Q: The target is a GST N-terminal domain-containing protein from Halomonas.

Target sequence: MRTLIQTLLVPLTWVAKKLGTAPEVNRDAAAQAEVDRACEALALYQFWSCPYCVRVRREITCLAVNIEIRDTRLDPEHRRALIEGGGKGQVPCLRIEENGETRWLYESSAIIAYLRRRFGE

Starting binder: SEEESEEFLREILEDMAEVLREARENGESLKAVFDRHLEEVFERFDRYAAKVTDKREQYELDEILMFFHGLKKNGSLFRGFAAVLLA

Co-folded model of the target and the binder:
């Protein structure tokens, strides 16, 4: 069983090793706490197998930000909130709450650019 | 958990075994049968990934997901994967 599992996963393990986790942004503890607090206003609407959602999640890892994930395939309430609030069921979509207002940012490239601008160096 | 990841991998292997059996029984190309089953495979990933809390495991699952998306799009990559399955 485990030998067969490892055989199937060998190319996947090789890819993971080769790519590795991108170098994280390094912050002291106070700066990281400020980032974590800012991220409380953010939520990522997505589903796990979506390739564009994967790209956004990888960027989140690179930037060392902690953003709530709201799955739209497994949770019908999240799907409804996305459609009603953002106007369409397309993922990924980043919900941004600022100053009592809610913004729905679609498109993986736009989301990545926003995150880099706000949390990147 | 280790038990949950083993069951997930077993389910994926069973999906691949069914693809092989169906292609053989129907005289269809392996690629055609694989592509027809691929949405069910992604549905299994969706359900399992939602249970994963470990960030390293999440990252590894994302790499596996991109590999499966690559199999859909790249015939050379698929032929290499199929050779491993048939061995």
């Amino acid at each position: 069983m485990r030998t067969l599992i490892q055989t199937l996963l060998v190319p996947l393990t090789w890819v993971a090793k080769k790519l590795g986790t991108a170098p994280e942004v390094n912050r002291d503890a106070a700066a990281q706490a400020e980032v974590d607090r800012a991220c409380e206003a953010l939520a990522l609407y997505q589903f796990w197998s979506c390739p564009y959602c994967v790209r956004v999640r990888r960027e989140i890892t690179c930037l060392a930000v902690n953003i709530e994930i709201r799955d739209t395939r497994l949770d019908p309430e999240h799907r409804r909130a996305l459609i009603e609030g953002g106007g369409k069921g397309q993922v990924p979509c980043l919900r941004i709450e600022e100053n009592g207002e809610t913004r729905w940012l679609y498109e993986s490239s736009a989301i990545i650019a926003y995150l880099r601008r706000r949390f990147g160096e | 958990s280790e038990e949950e990841s083993e069951e997930f991998l077993r389910e994926i292997l069973e999906d691949m075994a069914e693809v092989l059996r169906e292609a053989r029984e129907n005289g269809e190309s392996l690629k055609a049968v694989f592509d027809r089953h691929l949405e069910e495979v992604f549905e299994r990933f969706d359900r399992y990934a939602a249970k994963v809390t470990d960030k390293r495991e999440q990252y590894e699952l994302d790499e596996i997901l991109m590999f499966f998306h690559g199999l859909k799009k790249n015939g050379s990559l698929f032929r290499g994967f199929a050779a491993v399955l048939l061995a």

All structures and binding changes discussed here are computed predictions, unconfirmed by measurement.

What happens when the binder's third helix takes Lys55 to Pro and Asp62 to Ser?

A: Lys55 starts out hydrogen-bonded to target Asn66, while Asp62 rests against target Val54 and forms a salt bridge with Arg57. Predicted affinity decreases sharply. Ser62 hydrogen-bonds to that arginine, but Pro55 has no stable partner. Proline may disturb the helix, though the two effects cannot be separated.

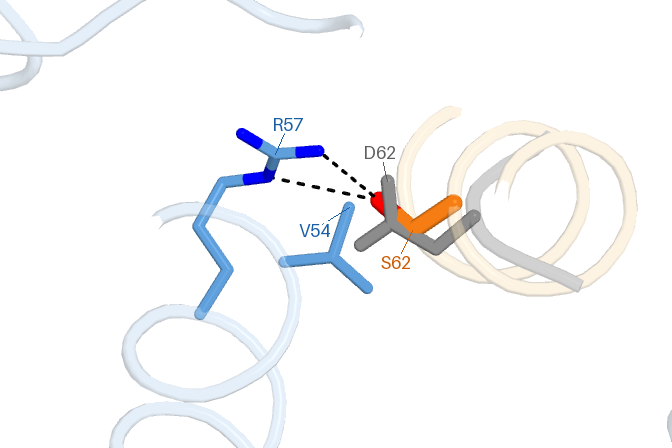
Asp62 to Ser beside target Val54 and Arg57, with the old side chain gray, the new one orange and target residues blue. These views use one predicted model apiece and draw its polar contacts as dashes; the text counts only contacts that most of the models share.

Q: What about Asp62 to Leu alone, removing the charge opposite target Arg57?

A: Predicted binding is weaker. Leucine touches target Trp48, Val54 and Arg57, and the binder shifts, adding contacts through its first helix. A bulky nonpolar group may be a poor neighbor for the arginine's charge.

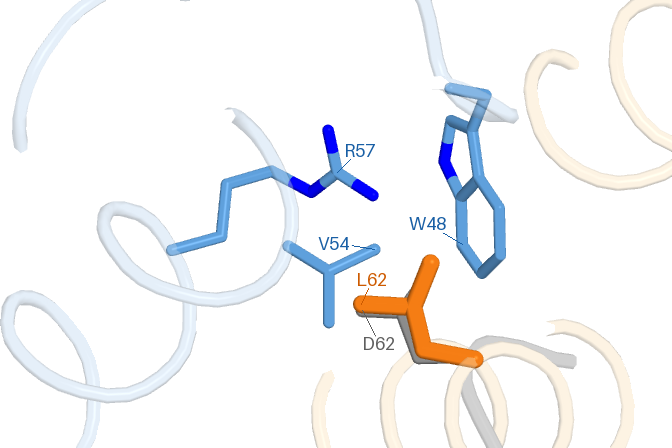
Asp62 to Leu with target Trp48, Val54 and Arg57.

Q: The next candidate combines Asp46 to Glu with Tyr59 to Leu. Where do these sit?

A: Asp46, in the second helix, hydrogen-bonds to a target loop through the backbone of Trp48 and Ser49 and the serine's side chain, and forms a salt bridge with target Arg73. Tyr59, in the third helix, lies against target Gly20. The modelled interaction gets much weaker, and the binder cannot be placed reliably. Glutamate keeps the charge, so its extra length may spoil the hydrogen bonding, although Leu59 could contribute.

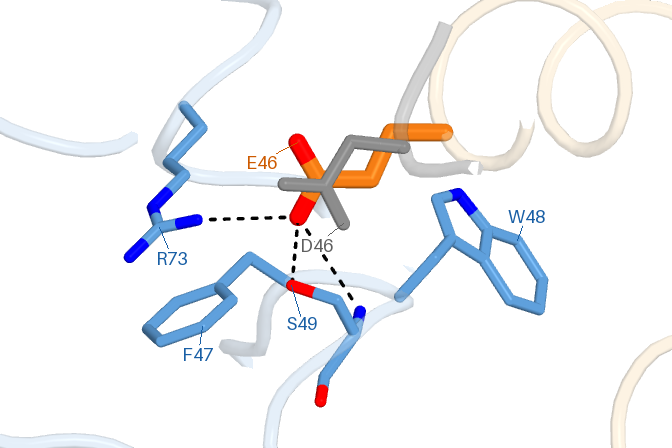
Asp46 to Glu near target Trp48, Ser49 and Arg73.

Q: And Glu2 to Asn with Asp46 to Met?

A: Glu2, in the first helix, has no lasting target contact, while Asp46 holds the loop. The pair is predicted to diminish binding. Asn2 also finds no partner, and Met46 lies against target Trp48, Arg73 and Leu74. That packing probably cannot repay the lost hydrogen bonds and salt bridge.

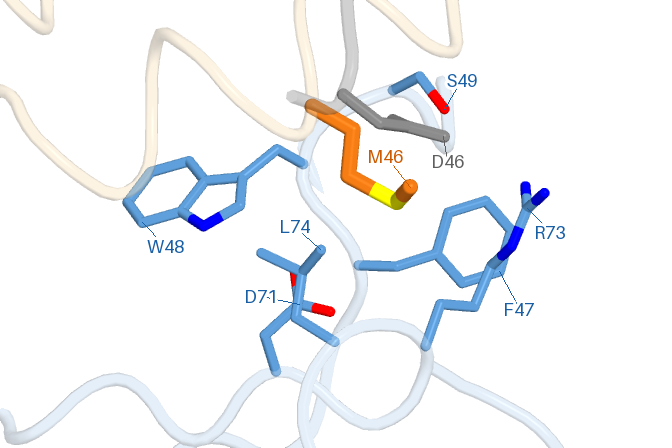
Asp46 to Met among target Trp48, Ser49, Arg73 and Leu74.

Q: Suppose the edits are Asp46 to Lys and Tyr59 to Arg, at the contacts with target Arg73 and Gly20?

A: Predicted binding is far weaker, with no dependable bound arrangement. A plausible cause is repulsion, since both edits bring positive charge toward a surface rich in arginine.

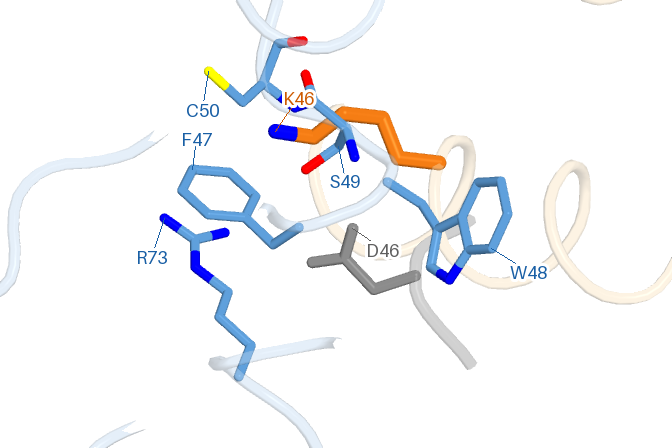
Asp46 to Lys, overlaid on the earlier design's pose, near target Trp48, Ser49 and Arg73.

Q: How does Val41 to Glu fare alongside Tyr59 to Phe?

A: Val41, in the second helix, makes no consistent target contact, and Tyr59 touches target Gly20. There is a large decrease in predicted affinity. Glu41 reaches target Arg2 and Thr3, Phe59 meets target Thr21 and Thr61, and the repositioned binder loses contacts with target Ile5, Leu8 and Leu9. Losing this hydrophobic packing may be the cost, but neither edit can be singled out.

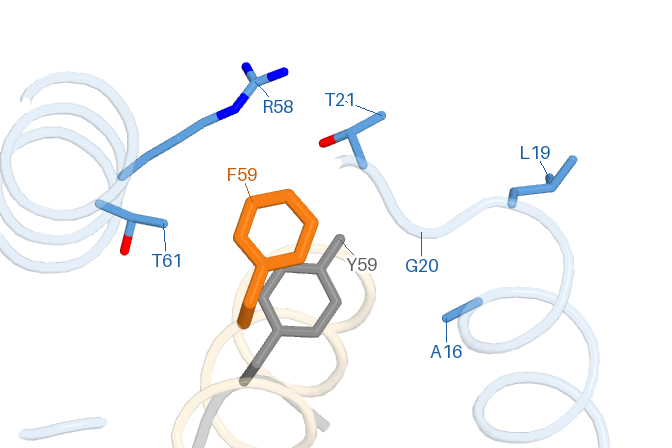
Tyr59 to Phe with target Gly20, Thr21 and Thr61.

Q: Binder Phe42, in the second helix, leans on target Ser49. What does Phe42 to Ile do?

A: The modelled interaction gets weaker. Isoleucine still touches that serine and some contacts appear elsewhere, so the contacts do not explain the decline.

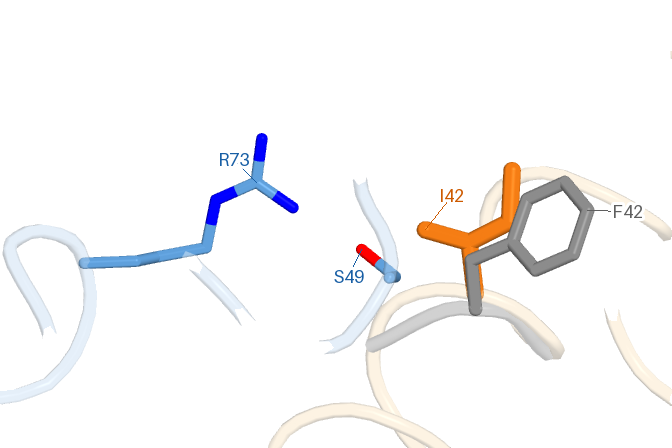
Phe42 to Ile beside target Ser49 and Arg73.

Q: What follows from Lys55 to Ile plus Asp62 to Lys, replacing the partners of target Asn66 and Arg57?

A: These edits are predicted to diminish binding greatly. No trustworthy pose emerges, but Lys62 would put a positive charge opposite the arginine, making repulsion a reasonable guess. The share due to Ile55 is unknown.

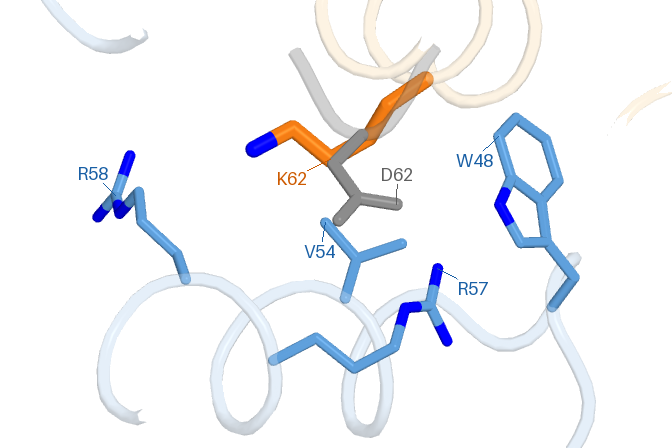
Asp62 to Lys near target Val54, Arg57 and Arg58.

Q: And Tyr59 to Glu by itself, taking the ring away from target Gly20?

A: Predicted affinity is about the same, so the starting binder remains the best design so far. The pose shifts, and Glu59 only grazes target Thr21 and Thr61. The aromatic ring appears dispensable.

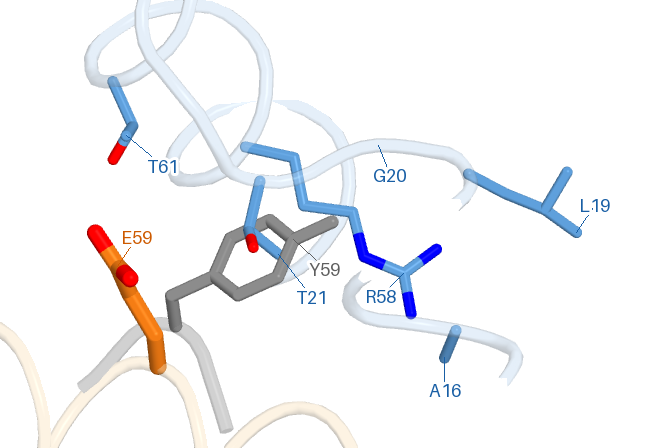
Tyr59 to Glu with target Gly20, Thr21 and Thr61.

Q: What about Asp46 to Tyr with Ala50 to Arg, both in the second helix?

A: Asp46 bonds to the target loop, and Ala50 just brushes target Trp48 and Leu74. Predicted binding is much weaker, and the binder's placement is uncertain. Tyrosine probably cannot reproduce aspartate's compact polar network, and Arg50 may add crowding or repulsion near target Arg73.

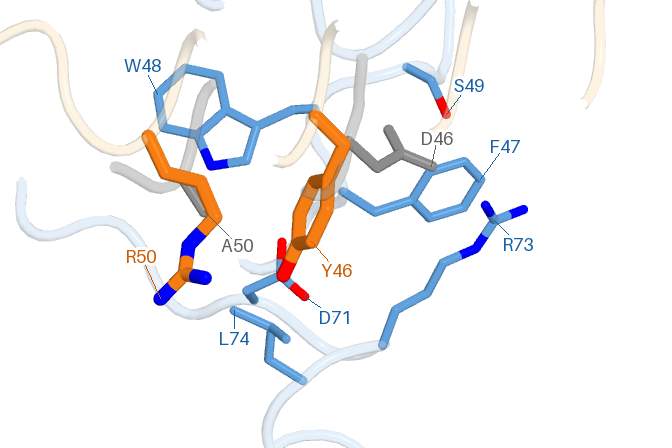
Asp46 to Tyr and Ala50 to Arg around target Trp48, Ser49, Arg73 and Leu74.

Q: Binder Leu65, in the third helix, contacts target Ser49 and Val54. How does Leu65 to Ile compare?

A: Predicted affinity increases, and this becomes the best design so far. Ile65 keeps only the serine contact, and the binder shifts, losing the hydrogen bond from its Lys55 to target Asn66. Branching nearer the backbone may let the helix settle better, but the contacts offer no clear explanation.

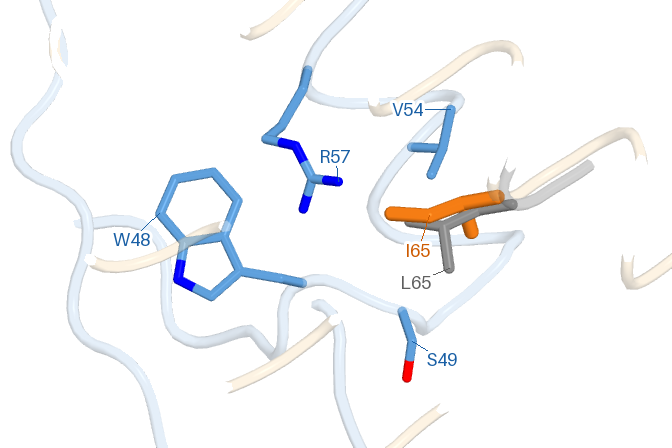
Leu65 to Ile beside target Ser49 and Val54.

Q: With Ile65 carried forward, what comes of Ala49 to Leu and Ala50 to Pro?

A: In the second helix, Ala49 sits against target Trp48, which Ala50 hardly reaches. Together the edits are predicted to boost binding, and both join the best design so far. Leu49 and Pro50 each contact the tryptophan, and a shift adds contacts between the first helix and target Ile5 and Leu9. Better coverage of the aromatic ring or the new seating could account for the gain.

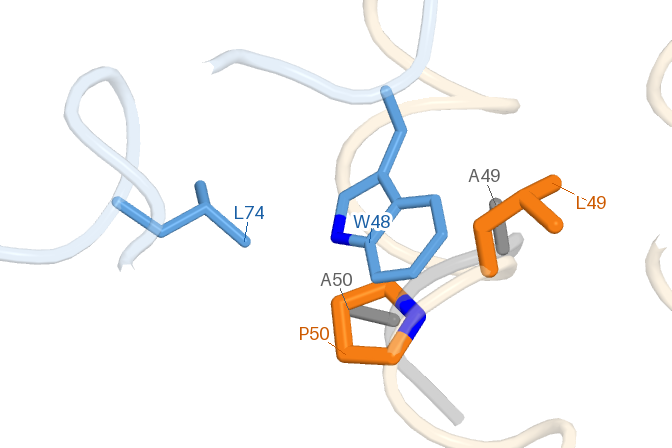
Ala49 to Leu and Ala50 to Pro with target Trp48 and Leu74.

Q: What if Leu49 to Gly then removes one of the side chains on target Trp48?

A: The modelled interaction is essentially unchanged. Gly49 scarcely touches the ring, which suggests that the preceding gain depends more on Pro50 than on Leu49.

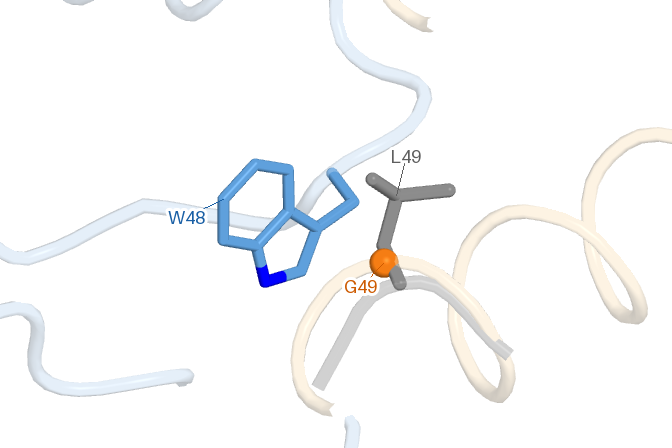
Leu49 to Gly next to target Trp48.

Q: And Leu49 to Val, at the same tryptophan contact?

A: Predicted binding holds about level, and Leu49 stays. Valine still meets target Trp48, and this position seems tolerant of different sizes.

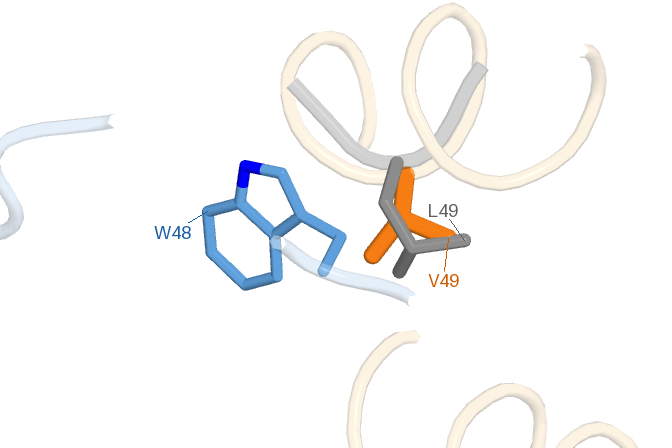
Leu49 to Val next to target Trp48.

Q: Another candidate pairs Phe45 to Met with Asp46 to Tyr. What happens?

A: Phe45 lightly touches target Trp48, next to Asp46 and its bonds to the loop. Predicted affinity decreases steeply. Met45 has no regular target contact, while Tyr46 rests on target Arg73 and Leu74 without the hydrogen bonds or salt bridge. Their loss is the likeliest cause, in keeping with the other candidates lacking Asp46.

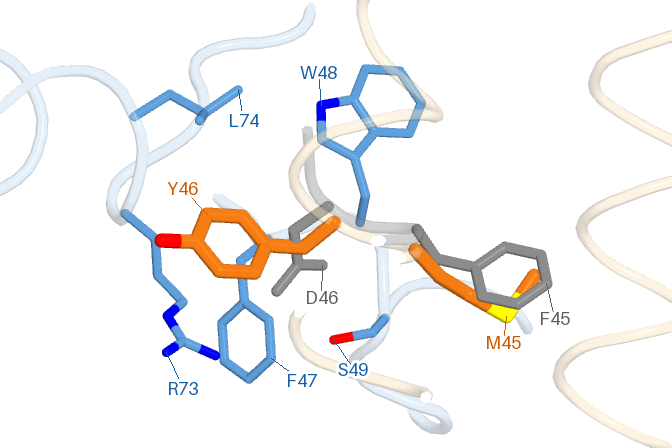
Phe45 to Met and Asp46 to Tyr near target Trp48, Ser49, Arg73 and Leu74.

Q: How about Glu60 to Lys with Leu85 to Ser?

A: Glu60, in the third helix, lies along target Ala16 and Lys17, and Leu85, in the fourth, meets target Leu8. Predicted affinity hardly moves, and neither edit is kept. Lys60 retains the same neighbors despite the reversed charge, while Ser85 skims target Leu4 and Leu8. Both positions may be peripheral, unless their effects cancel.

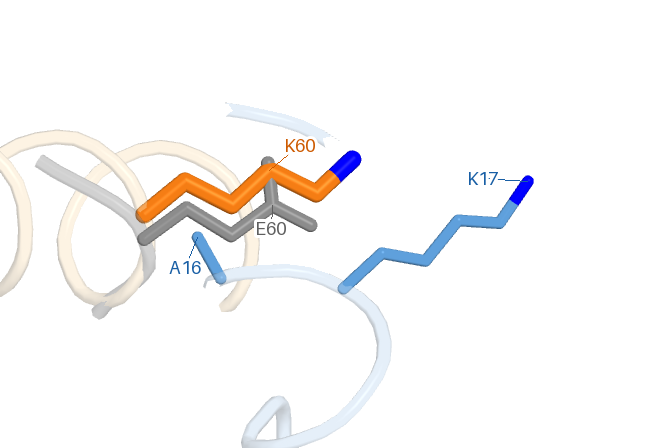
Glu60 to Lys alongside target Ala16 and Lys17.

Q: What does Leu49 to Val do when combined with Asp62 to Gly?

A: Leu49 covers target Trp48, and Asp62 contacts target Val54 and pairs with Arg57. Predicted binding is similar to that of the best design so far, which stays in place. Val49 keeps the tryptophan contact, but Gly62 is almost out of reach of its neighbors. The salt bridge thus looks optional in this design. The earlier losses may reflect unsuitable replacements, the accompanying edits at binder position 55, or the earlier pose.

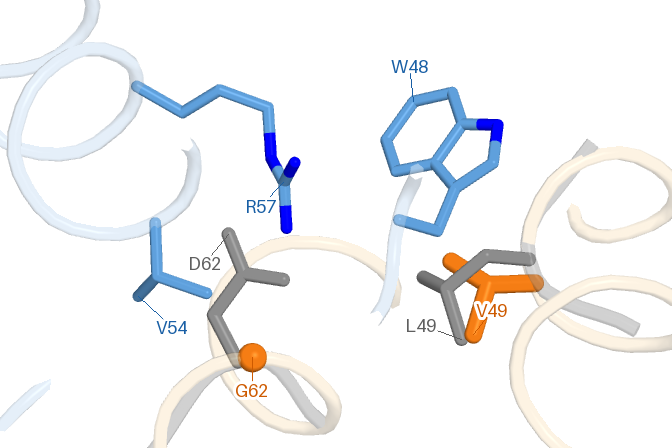
Leu49 to Val and Asp62 to Gly with target Trp48, Val54 and Arg57.

Q: And Lys55 to Met together with Tyr59 to Ala?

A: In the best design so far, Lys55 again hydrogen-bonds to target Asn66, and Tyr59 touches target Gly20, Arg58 and Thr61. The modelled interaction gets stronger, and both edits are kept. Met55 now lies against target Thr61, while Ala59 preserves the glycine contact. Removing the ring may make room for the flexible, nonpolar methionine, though neither edit appears alone.

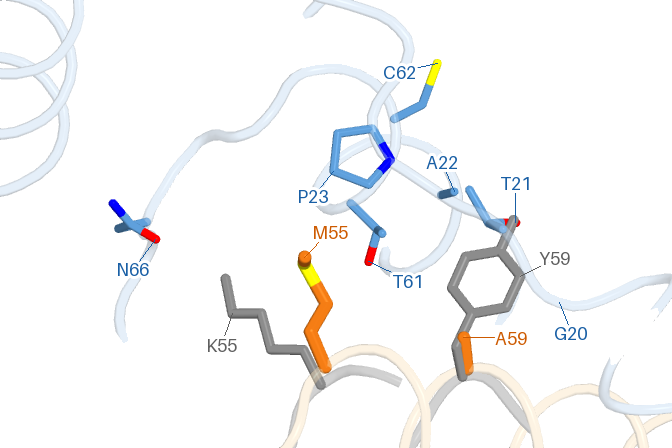
Lys55 to Met and Tyr59 to Ala near target Gly20, Thr61 and Asn66.

Q: Which design comes out best overall?

A: It is the one carrying Ala49 to Leu, Ala50 to Pro, Lys55 to Met, Tyr59 to Ala and Leu65 to Ile. Its predicted binding is far stronger than the starting binder's, and its interface is modelled with confidence.

Final binder: SEEESEEFLREILEDMAEVLREARENGESLKAVFDRHLEEVFERFDRYLPKVTDMREQAELDEIIMFFHGLKKNGSLFRGFAAVLLA

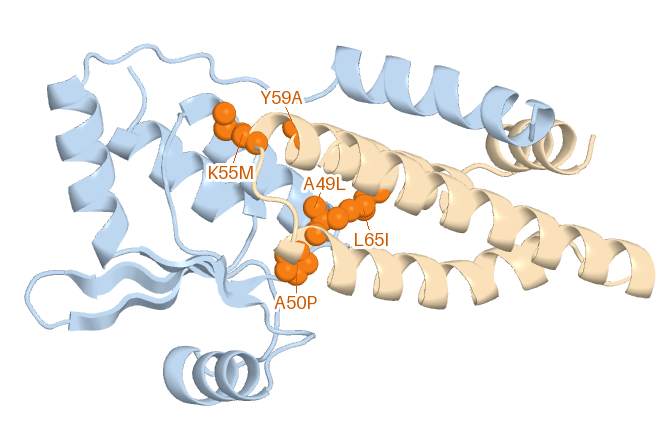
The whole final complex, with the target pale blue, the binder pale orange and side chains that differ from the start as orange spheres.

Q: What does this target want from a binder?

A: The predictions most consistently favor aspartate at binder position 46, where a short acidic side chain can engage target Trp48, Ser49 and Arg73 at once. Every candidate replacing it has weaker predicted binding, although each carries a second edit. Around that loop, they favor phenylalanine over isoleucine at binder position 42, isoleucine over leucine at 65, and apparently proline at 50, while position 49 is permissive. Near target Thr61 and Gly20, they prefer binder Met55 paired with a small Ala59.

The final model also covers target Ile5, Leu8, Leu9 and Leu12 with nonpolar binder residues, including Leu9, Leu13, Phe67 and Phe81. Binder Glu63 pairs with target Arg58, and binder His69 hydrogen-bonds to the backbone of target Ser49. None of these binder residues is varied, so their importance is inferred from structure alone.

The predictions argue against leucine at binder position 62 and, less directly because the edits come in pairs, against lysine facing target Arg57 or Arg73, proline at binder position 55 and glutamate at 41.